Substitutions in a nanobody modelled against a DUF3052 domain-containing protein

Target, a DUF3052 domain-containing protein from Actinomycetes: MADHESTIADTLGITEGAVVWIVGQTIEEETILDPLPEGATTLRDAEELEDGRSFDAVLIAIDDQREVAEVLDEVLPQIGSVPTAWIFLPVARPVEVVPQDVSAAVEQYGWVLGSPVRLDDTWQAYRLSQP

Starting nanobody, numbered sequentially along the chain: QVQLVESGGGLVQAGGSLRLSCAASGRSFGLFRRGWFRQAPGKERDIVAAIDLLVGTKYYADSVKGRFTISRDNAKNTVYLQMNSLKPEDTAVYYCNAWRLRDTDPRLGDSWGQGTQVTVSS

A model of the two together, with the target as the first chain:
């Protein structure tokens, strides 16, 4: 039955009216979240968030091992109040990012990386949470 | 390495507007800062504006604040500089560059384009 069909946005827990912060060069280009739930929107520039509004989700793409520290240093301090956070790591060959290294890195900031959820042929998503 | 191509320059009357484009191809490899620079004859290449592609934080030189706006279109992998209320002193070759967020000297990036001439007549 088509009524049980799940989108990537549904899989990530993105709901109607959600404001989603997208971090990274690649996610938007692949249109991975289409279709979004009704009224949901995405932003890349955090300063475009309306005063008094907060992000409902943040999605962080890292597709190169050399970027891990720079991305985490820039983003993790800003997302403590965001209820839903995911890191997207590539699944395609060659593997450019080692998930075990990312897990160790986020733990240095007091975050924990969950088990992978396969999104498509390019990306796996890891739930990012605070213990 | 990321490759940058500038376009959109030209001749314009004082008070006019231009929009520069910096189209990127290739992999960024952590070069998340993009910026516009300009070089007038006999002068050094000075930063004009910059943007952080991870979080969108923007910087403007004092001489252009309120007149110039940096923006991006990630689908086109392009950064723009909207230049309004142009003055003759804005005349220069405009370049874009890419560098790491942690780099304190934006000229350390080695992704410079060929530049685009902006000429503002009185």
């Amino acid at each position: 039955m088509a009524d049980h069909e799940s989108t990537i946005a549904d899989t990530l827990g993105i709901t109607e009216g959600a404001v989603v912060w997208i971090v990274g060069q690649t996610i938007e280009e692949e249109t991975i979240l289409d279709p979004l739930p009704e009224g949901a929107t995405t932003l890349r520039d955090a300063e475009e968030l309306e005063d008094g509004r907060s992000f409902d989700a943040v999605l962080i793409a890292i597709d190169d091992q050399r970027e891990v520290a720079e991305v985490l240093d820039e983003v993790l301090p800003q997302i403590g109040s965001v209820p839903t956070a995911w890191i997207f790591l590539p699944v395609a060959r060659p593997v450019e990012v080692v998930p075990q290294d990312v897990s160790a890195a986020v733990e240095q900031y007091g975050w924990v990386l969950g088990s992978p959820v396969r999104l498509d042929d390019t990306w796996q998503a890891y739930r990012l949470s605070q213990p | 390495q990321v490759q940058l191509v500038e376009s959109g320059g030209g001749l314009v009357q004082a008070g006019g507007s231009l929009r520069l484009s910096c189209a990127a191809s290739g992999r960024s490899f952590g070069l998340f800062r993009r910026g516009w620079f300009r070089q007038a004859p006999g002068k050094e290449r000075d930063i004009v504006a910059a943007i952080d592609l991870l979080v969108g934080t923007k910087y403007y030189a004092d001489s252009v604040k309120g007149r110039f706006t940096i923006s991006r279109d990630n689908a086109k992998n392009t950064v723009y500089l909207q230049m309004n209320s142009l003055k003759p002193e804005d005349t220069a070759v405009y370049y874009c560059n890419a560098w790491r967020l942690r780099d304190t000297d934006p000229r350390l990036g080695d992704s410079w384009g060929q530049g685009t001439q902006v000429t503002v007549s009185s």

All structures and binding outcomes here are computational predictions, not assay results.

1. Following R27Y, L54R and R102S, predicted binding is greatly reduced, and the parent sequence is kept. In the parent, CDR1 Arg27 and CDR3 Arg102 form salt bridges with target Asp64 and Asp73, while CDR2 Leu54 rests against target Val23, Val71 and Glu74. The variant has no reliable pose. Removing paired charges and placing a charge beside valines are both plausible costs.

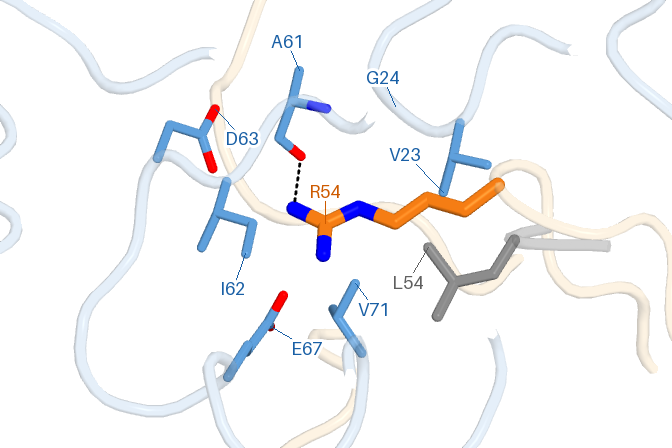
L54R is shown near target Val23, Glu67 and Val71, with the old side chain gray, the new one orange and target residues blue. The close-ups each come from a single predicted structure, whose polar contacts are dashed; the text follows the consensus of the predictions, so the two can differ.

2. For this binder, D52N with K58R is predicted to help binding, and the variant becomes the parent sequence. In CDR2, Asp52 lies near the like charge of target Glu74, whereas neutral Asn52 hydrogen-bonds to it. Lys58 only grazes target Asp45 and Glu47, but Arg58 forms salt bridges with both and a backbone hydrogen bond to Glu47. Relieved repulsion and better charge pairing may each contribute.

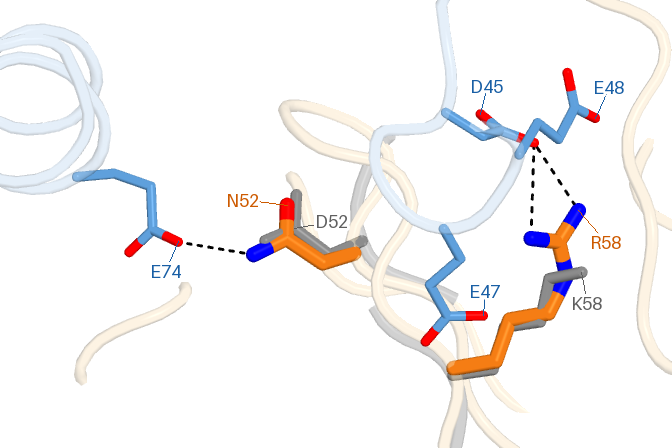
K58R and D52N are shown with target Asp45, Glu47 and Glu74.

3. All told, the F29Y/F32S variant is predicted to bind more weakly and is dropped. In CDR1, Phe29 lies against target Asp64 and Arg66, which Tyr29 scarcely reaches. Ser32 trades the packing of Phe32 on target Glu67, Glu70 and Val71 for a hydrogen bond to Glu70, probably poor compensation for the ring.

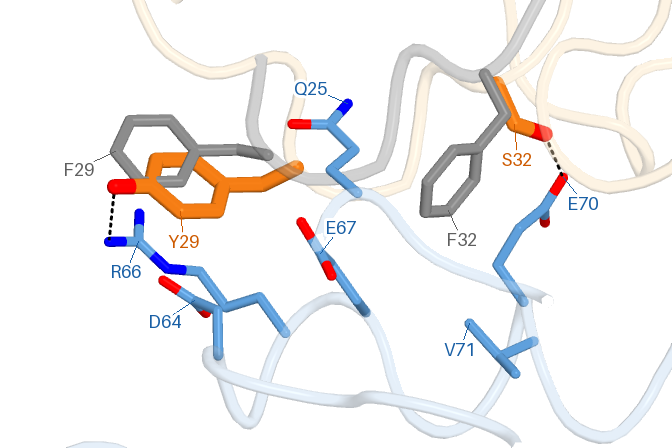
F29Y and F32S are shown with target Asp64, Arg66, Glu67, Glu70 and Val71.

4. Together, F32Y, V55L and G56Y may render the binder more potent in predicted binding, and all are carried forward. Tyr32 keeps a ring against target Glu67 and Val71, reaches Gln25 and adds hydrogen bonding to Asp63. Leu55 loses the backbone hydrogen bond of Val55 to target Ala46 but adds Val23 to its contacts with Trp21 and Glu74. Tyr56 packs against target Arg44 and Asp45, where glycine offers little. The pose shifts, bringing binder Phe29 and Gly30 to target Asp63. Fuller packing may explain the gain, though no substitution is isolated.

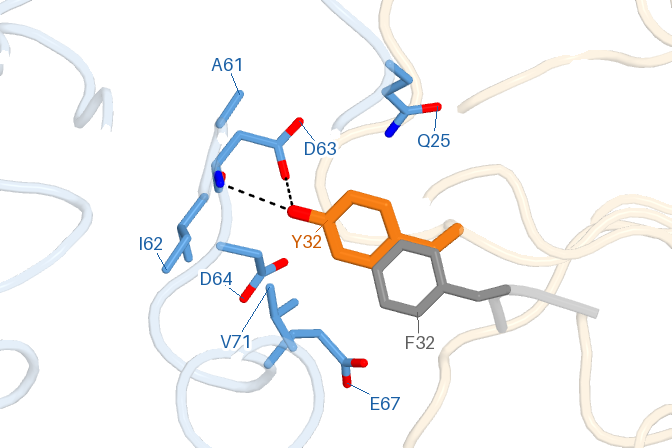
F32Y is shown with target Gln25, Asp63, Glu67 and Val71.

5. In the F29P/G30N/L101D variant, predicted binding is weaker than in the parent sequence, which stays. Pro29 loses the contact with target Asp63, and Asn30 hydrogen-bonds to target Asp64 instead of Asp63. In CDR3, Asp101 pairs with target Arg66, replacing leucine packing on Glu70 and Val71. The pose shifts and binder Arg33 gains salt bridges with target Glu67 and Glu70, so new charge pairs apparently do not offset the losses.

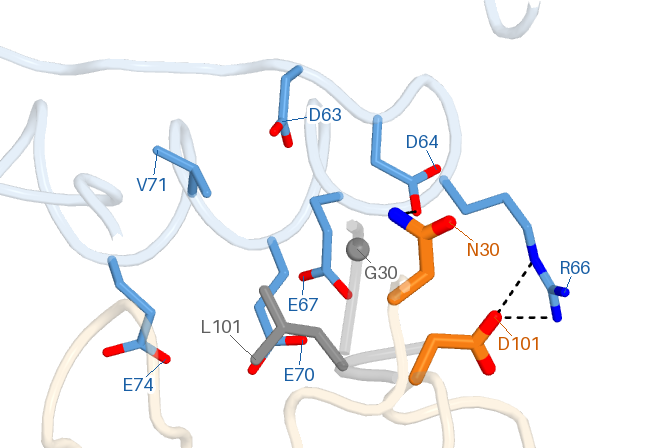
L101D and G30N are shown with target Asp63, Asp64, Arg66, Glu70 and Val71.

6. Following F29T and G30L, predicted binding is essentially unaltered, and the parent sequence is retained. Both positions leave target Asp63 to lie against Arg66 and Glu67, with Thr29 also touching Asp64. Binder Tyr32 switches its hydrogen bonding to target Glu67, and binder Arg100 pairs with target Glu70. CDR1 seems to tolerate more than one arrangement.

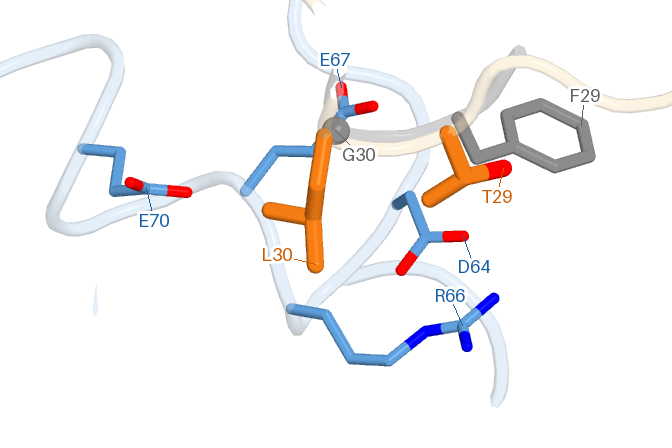
F29T and G30L are shown near target Asp64, Arg66 and Glu67, with the old binder laid onto the new pose.

7. For this binder, G30H with R102H is predicted to hinder binding, and neither is kept. His30 hydrogen-bonds to target Asp64 and Arg66 in place of the glycine's backbone bond to Asp63. His102 hydrogen-bonds to target Glu70 but lacks the arginine's contacts with Arg66 and Glu67. Binder Tyr32 also loses its bonds to target Asp63. Histidine, being mostly neutral, may suit this acidic helix less well than arginine.

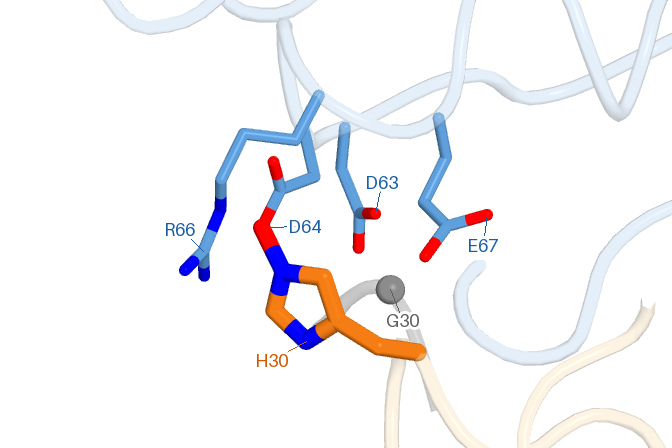
G30H is shown with target Asp63, Asp64, Arg66 and Glu67.

8. All told, the L31R/R58N variant is predicted to bind far more weakly and is discarded. No dependable pose emerges. In the parent, CDR1 Leu31 only brushes target Gln25, while Arg58 pairs with target Asp45 and Glu47. Neutral asparagine cannot form those salt bridges, a likely cost, although Arg31 may also interfere.

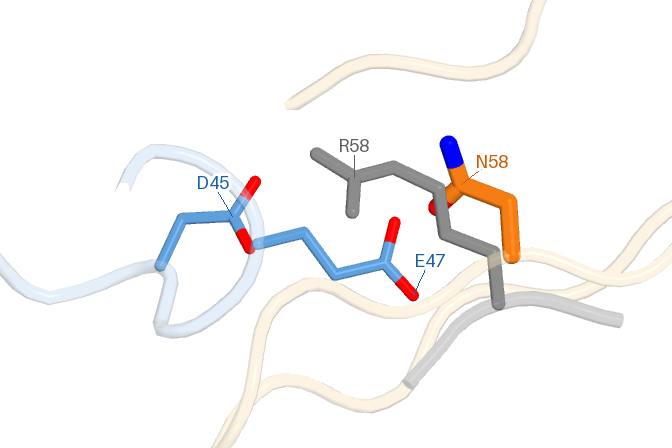
R58N is shown with target Asp45 and Glu47.

9. Together, F29Y, Y32L and L54P may render the binder far less potent in predicted binding, so the parent sequence stands. The variant's placement is uncertain, including whether Tyr29 keeps the contact with target Asp63. Leu32 lacks the ring and hydroxyl with which tyrosine engages target Gln25, Asp63, Glu67 and Val71. Proline could distort CDR2 where Leu54 covers target Val23 and Val71.

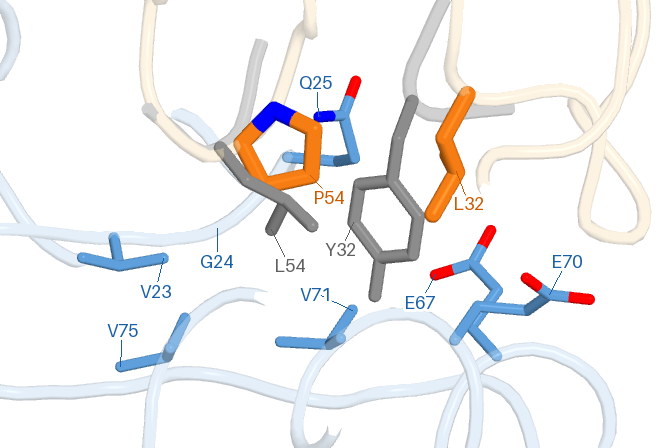
Y32L and L54P are shown with target Val23, Gln25, Glu67 and Val71.

10. In the L54Y/Y56R variant, predicted binding is much weaker than in the parent sequence, and both substitutions are dropped. Without a trustworthy pose, the cause is uncertain. Tyrosine may be too bulky for the site of Leu54 on target Val23 and Val71. Arg56 removes the ring lying against target Arg44 and Asp45 and could repel Arg44.

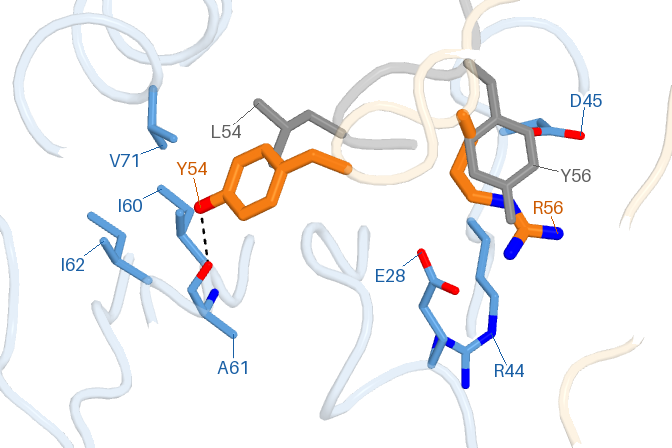
L54Y and Y56R are shown with target Arg44, Asp45 and Val71.

11. Following L53N and R102W, predicted binding is sharply reduced, and the parent sequence remains. The model cannot place this variant with confidence. CDR2 Leu53 has only marginal contact with target Gly24 and Gln25, whereas Arg102 lies along target Glu67 and Glu70 and hydrogen-bonds to the Arg66 backbone. A rigid, uncharged tryptophan probably fits these glutamates poorly, though Asn53 may share the cost.

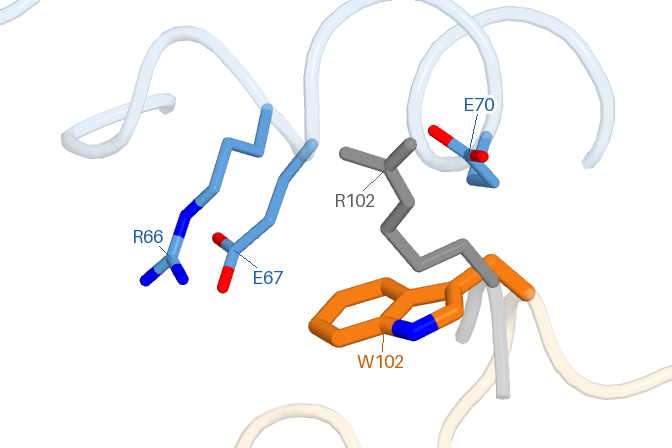
R102W is shown with target Arg66, Glu67 and Glu70.

12. For this binder, Y32R with L101N is predicted to hinder binding severely, and the variant is set aside. It has no convincing pose. In the parent, Tyr32 and Leu101 both contact target Val71, and Leu101 also lies against Glu70. Charged or polar replacements may cover that valine poorly, despite the acidic residues around it.

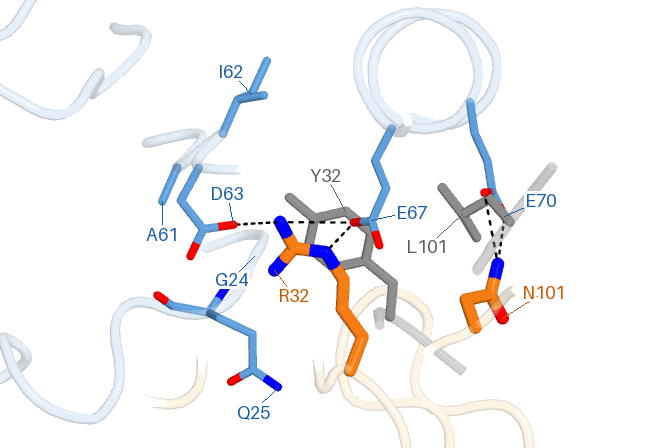
Y32R and L101N are shown with target Gln25, Asp63, Glu67 and Glu70.

13. All told, the S28A/F29G variant is predicted to bind more strongly and becomes the parent sequence. Ala28 gives up the serine's hydrogen bonds to target Gln25, and Gly29 exchanges packing on target Asp63 for a faint contact with Glu67. Binder Gly30 and Tyr32 now hydrogen-bond to target Glu67 instead of Asp63, and binder Leu54 regains contact with target Glu74. A smaller, more flexible CDR1 may settle better, but variant 6 rearranges similarly without benefit, so contacts do not fully explain the gain.

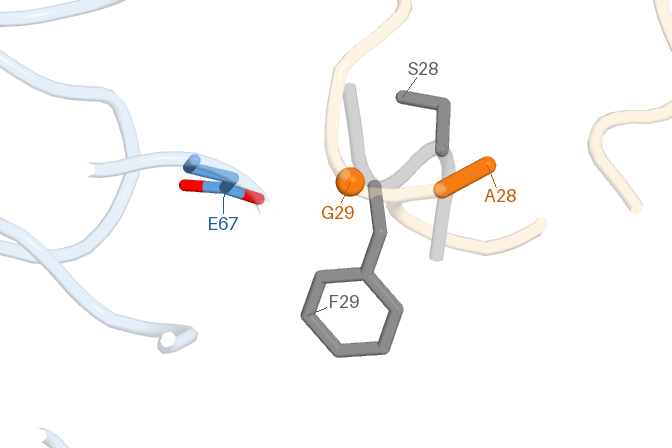
F29G and S28A are shown near target Glu67, with the old binder laid onto the new pose.

14. Together, G29F, L55T and Y56G may render the binder much less potent in predicted binding, and none is retained. Phe29 packs against target Asp64 and Arg66, more contact than glycine makes. Thr55 keeps target Trp21 and Glu74 and gains a backbone bond to Ala46, but loses Val23 and Gln78. Gly56 hardly reaches target Arg44 and Asp45, and binder Leu54 leaves target Val75. Thinner CDR2 packing is a likely cause.

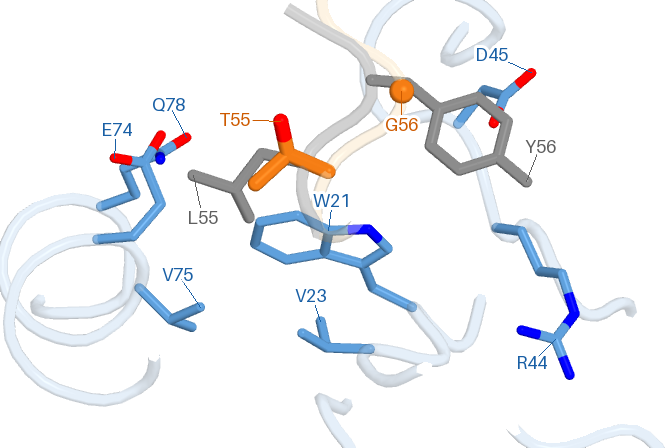
L55T and Y56G are shown with target Trp21, Val23, Arg44, Asp45 and Gln78.

15. In the G30S/N52D/L54Q variant, predicted binding is far weaker than in the parent sequence, which is kept. No reliable pose shows whether Ser30 preserves the glycine's backbone bond to target Glu67. Asp52 restores a negative charge where asparagine hydrogen-bonds to target Glu74. Gln54 puts a polar amide where leucine meets target Val23, Val71 and Val75. Either CDR2 change could be costly.

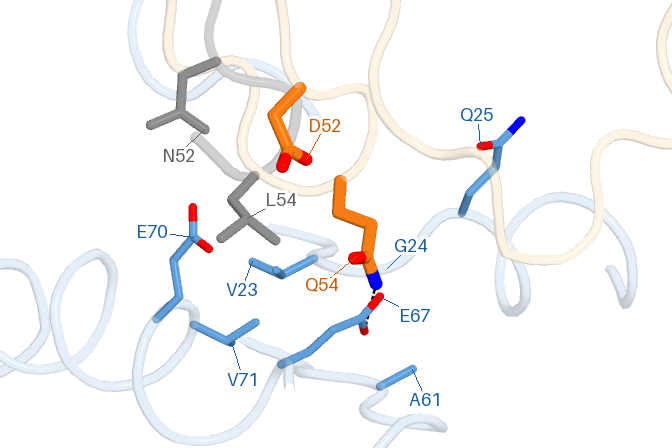
L54Q and N52D are shown with target Val23, Glu70 and Val71.

16. Following Y32H and L54S, predicted binding is greatly reduced, and the variant is dropped. His32 hydrogen-bonds to target Gln25 and Asp63 but loses the tyrosine's contact with Val71. Ser54 leaves the target's valines for a backbone bond with Gly24. The pose shifts, separating binder Asn52 from target Glu74 and binder Leu55 from target Trp21. This suggests that the larger side chains help hold the binder in register.

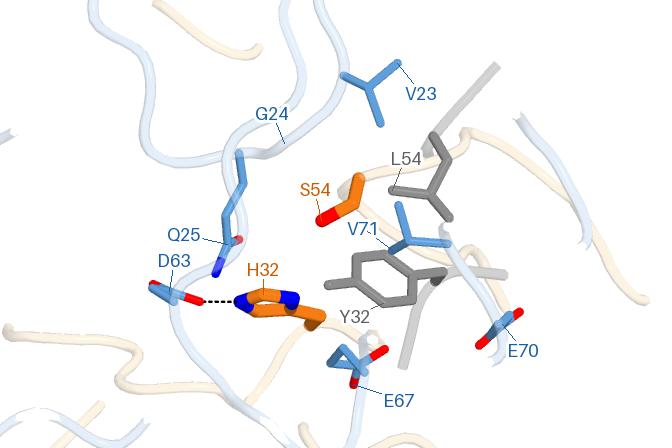
L54S and Y32H are shown with target Val23, Gly24, Gln25, Asp63 and Val71.

The best design is variant 13, carrying S28A, F29G, F32Y, D52N, V55L, G56Y and K58R. It has a confidently modelled interface and far stronger predicted binding than the starting nanobody.

Final sequence: QVQLVESGGGLVQAGGSLRLSCAASGRAGGLYRRGWFRQAPGKERDIVAAINLLLYTRYYADSVKGRFTISRDNAKNTVYLQMNSLKPEDTAVYYCNAWRLRDTDPRLGDSWGQGTQVTVSS

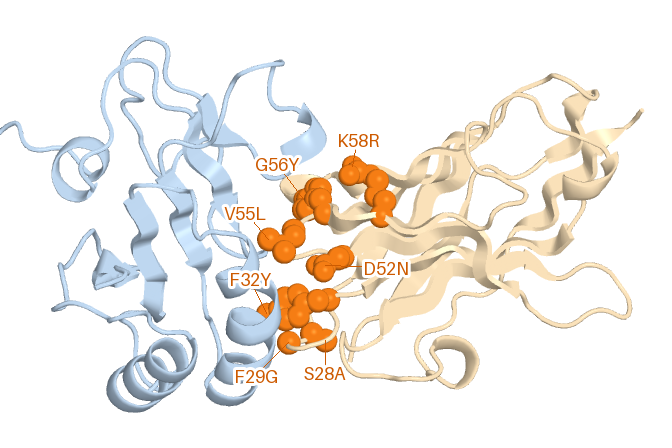
The final complex is shown with the target pale blue, the binder pale orange and side chains that differ from the start as orange spheres.

The predictions favor nonpolar cover for target Trp21, Val23, Val71 and Val75, supplied by binder Leu54 and Leu55. They favor tyrosine at binder position 32, against target Gln25, Glu67 and Val71, and at 56, against target Arg44 and Asp45. Around this core, the target's acidic residues suit a neutral hydrogen-bond donor at binder position 52 (for Glu74) and arginines at 58 (for Asp45 and Glu47) and 102 (for Asp73). Binder Leu101 adds packing along target Glu70 and Glu74, while small residues suffice at binder positions 28 to 30.

The predictions disfavor a negative charge at binder position 52, smaller side chains at 55 and 56, loss of either arginine, and polar replacements at 101. Every variant replacing Leu54 or Tyr32 fares much worse. Because substitutions always come in groups, these preferences are inferred from combinations and are not established for any single position.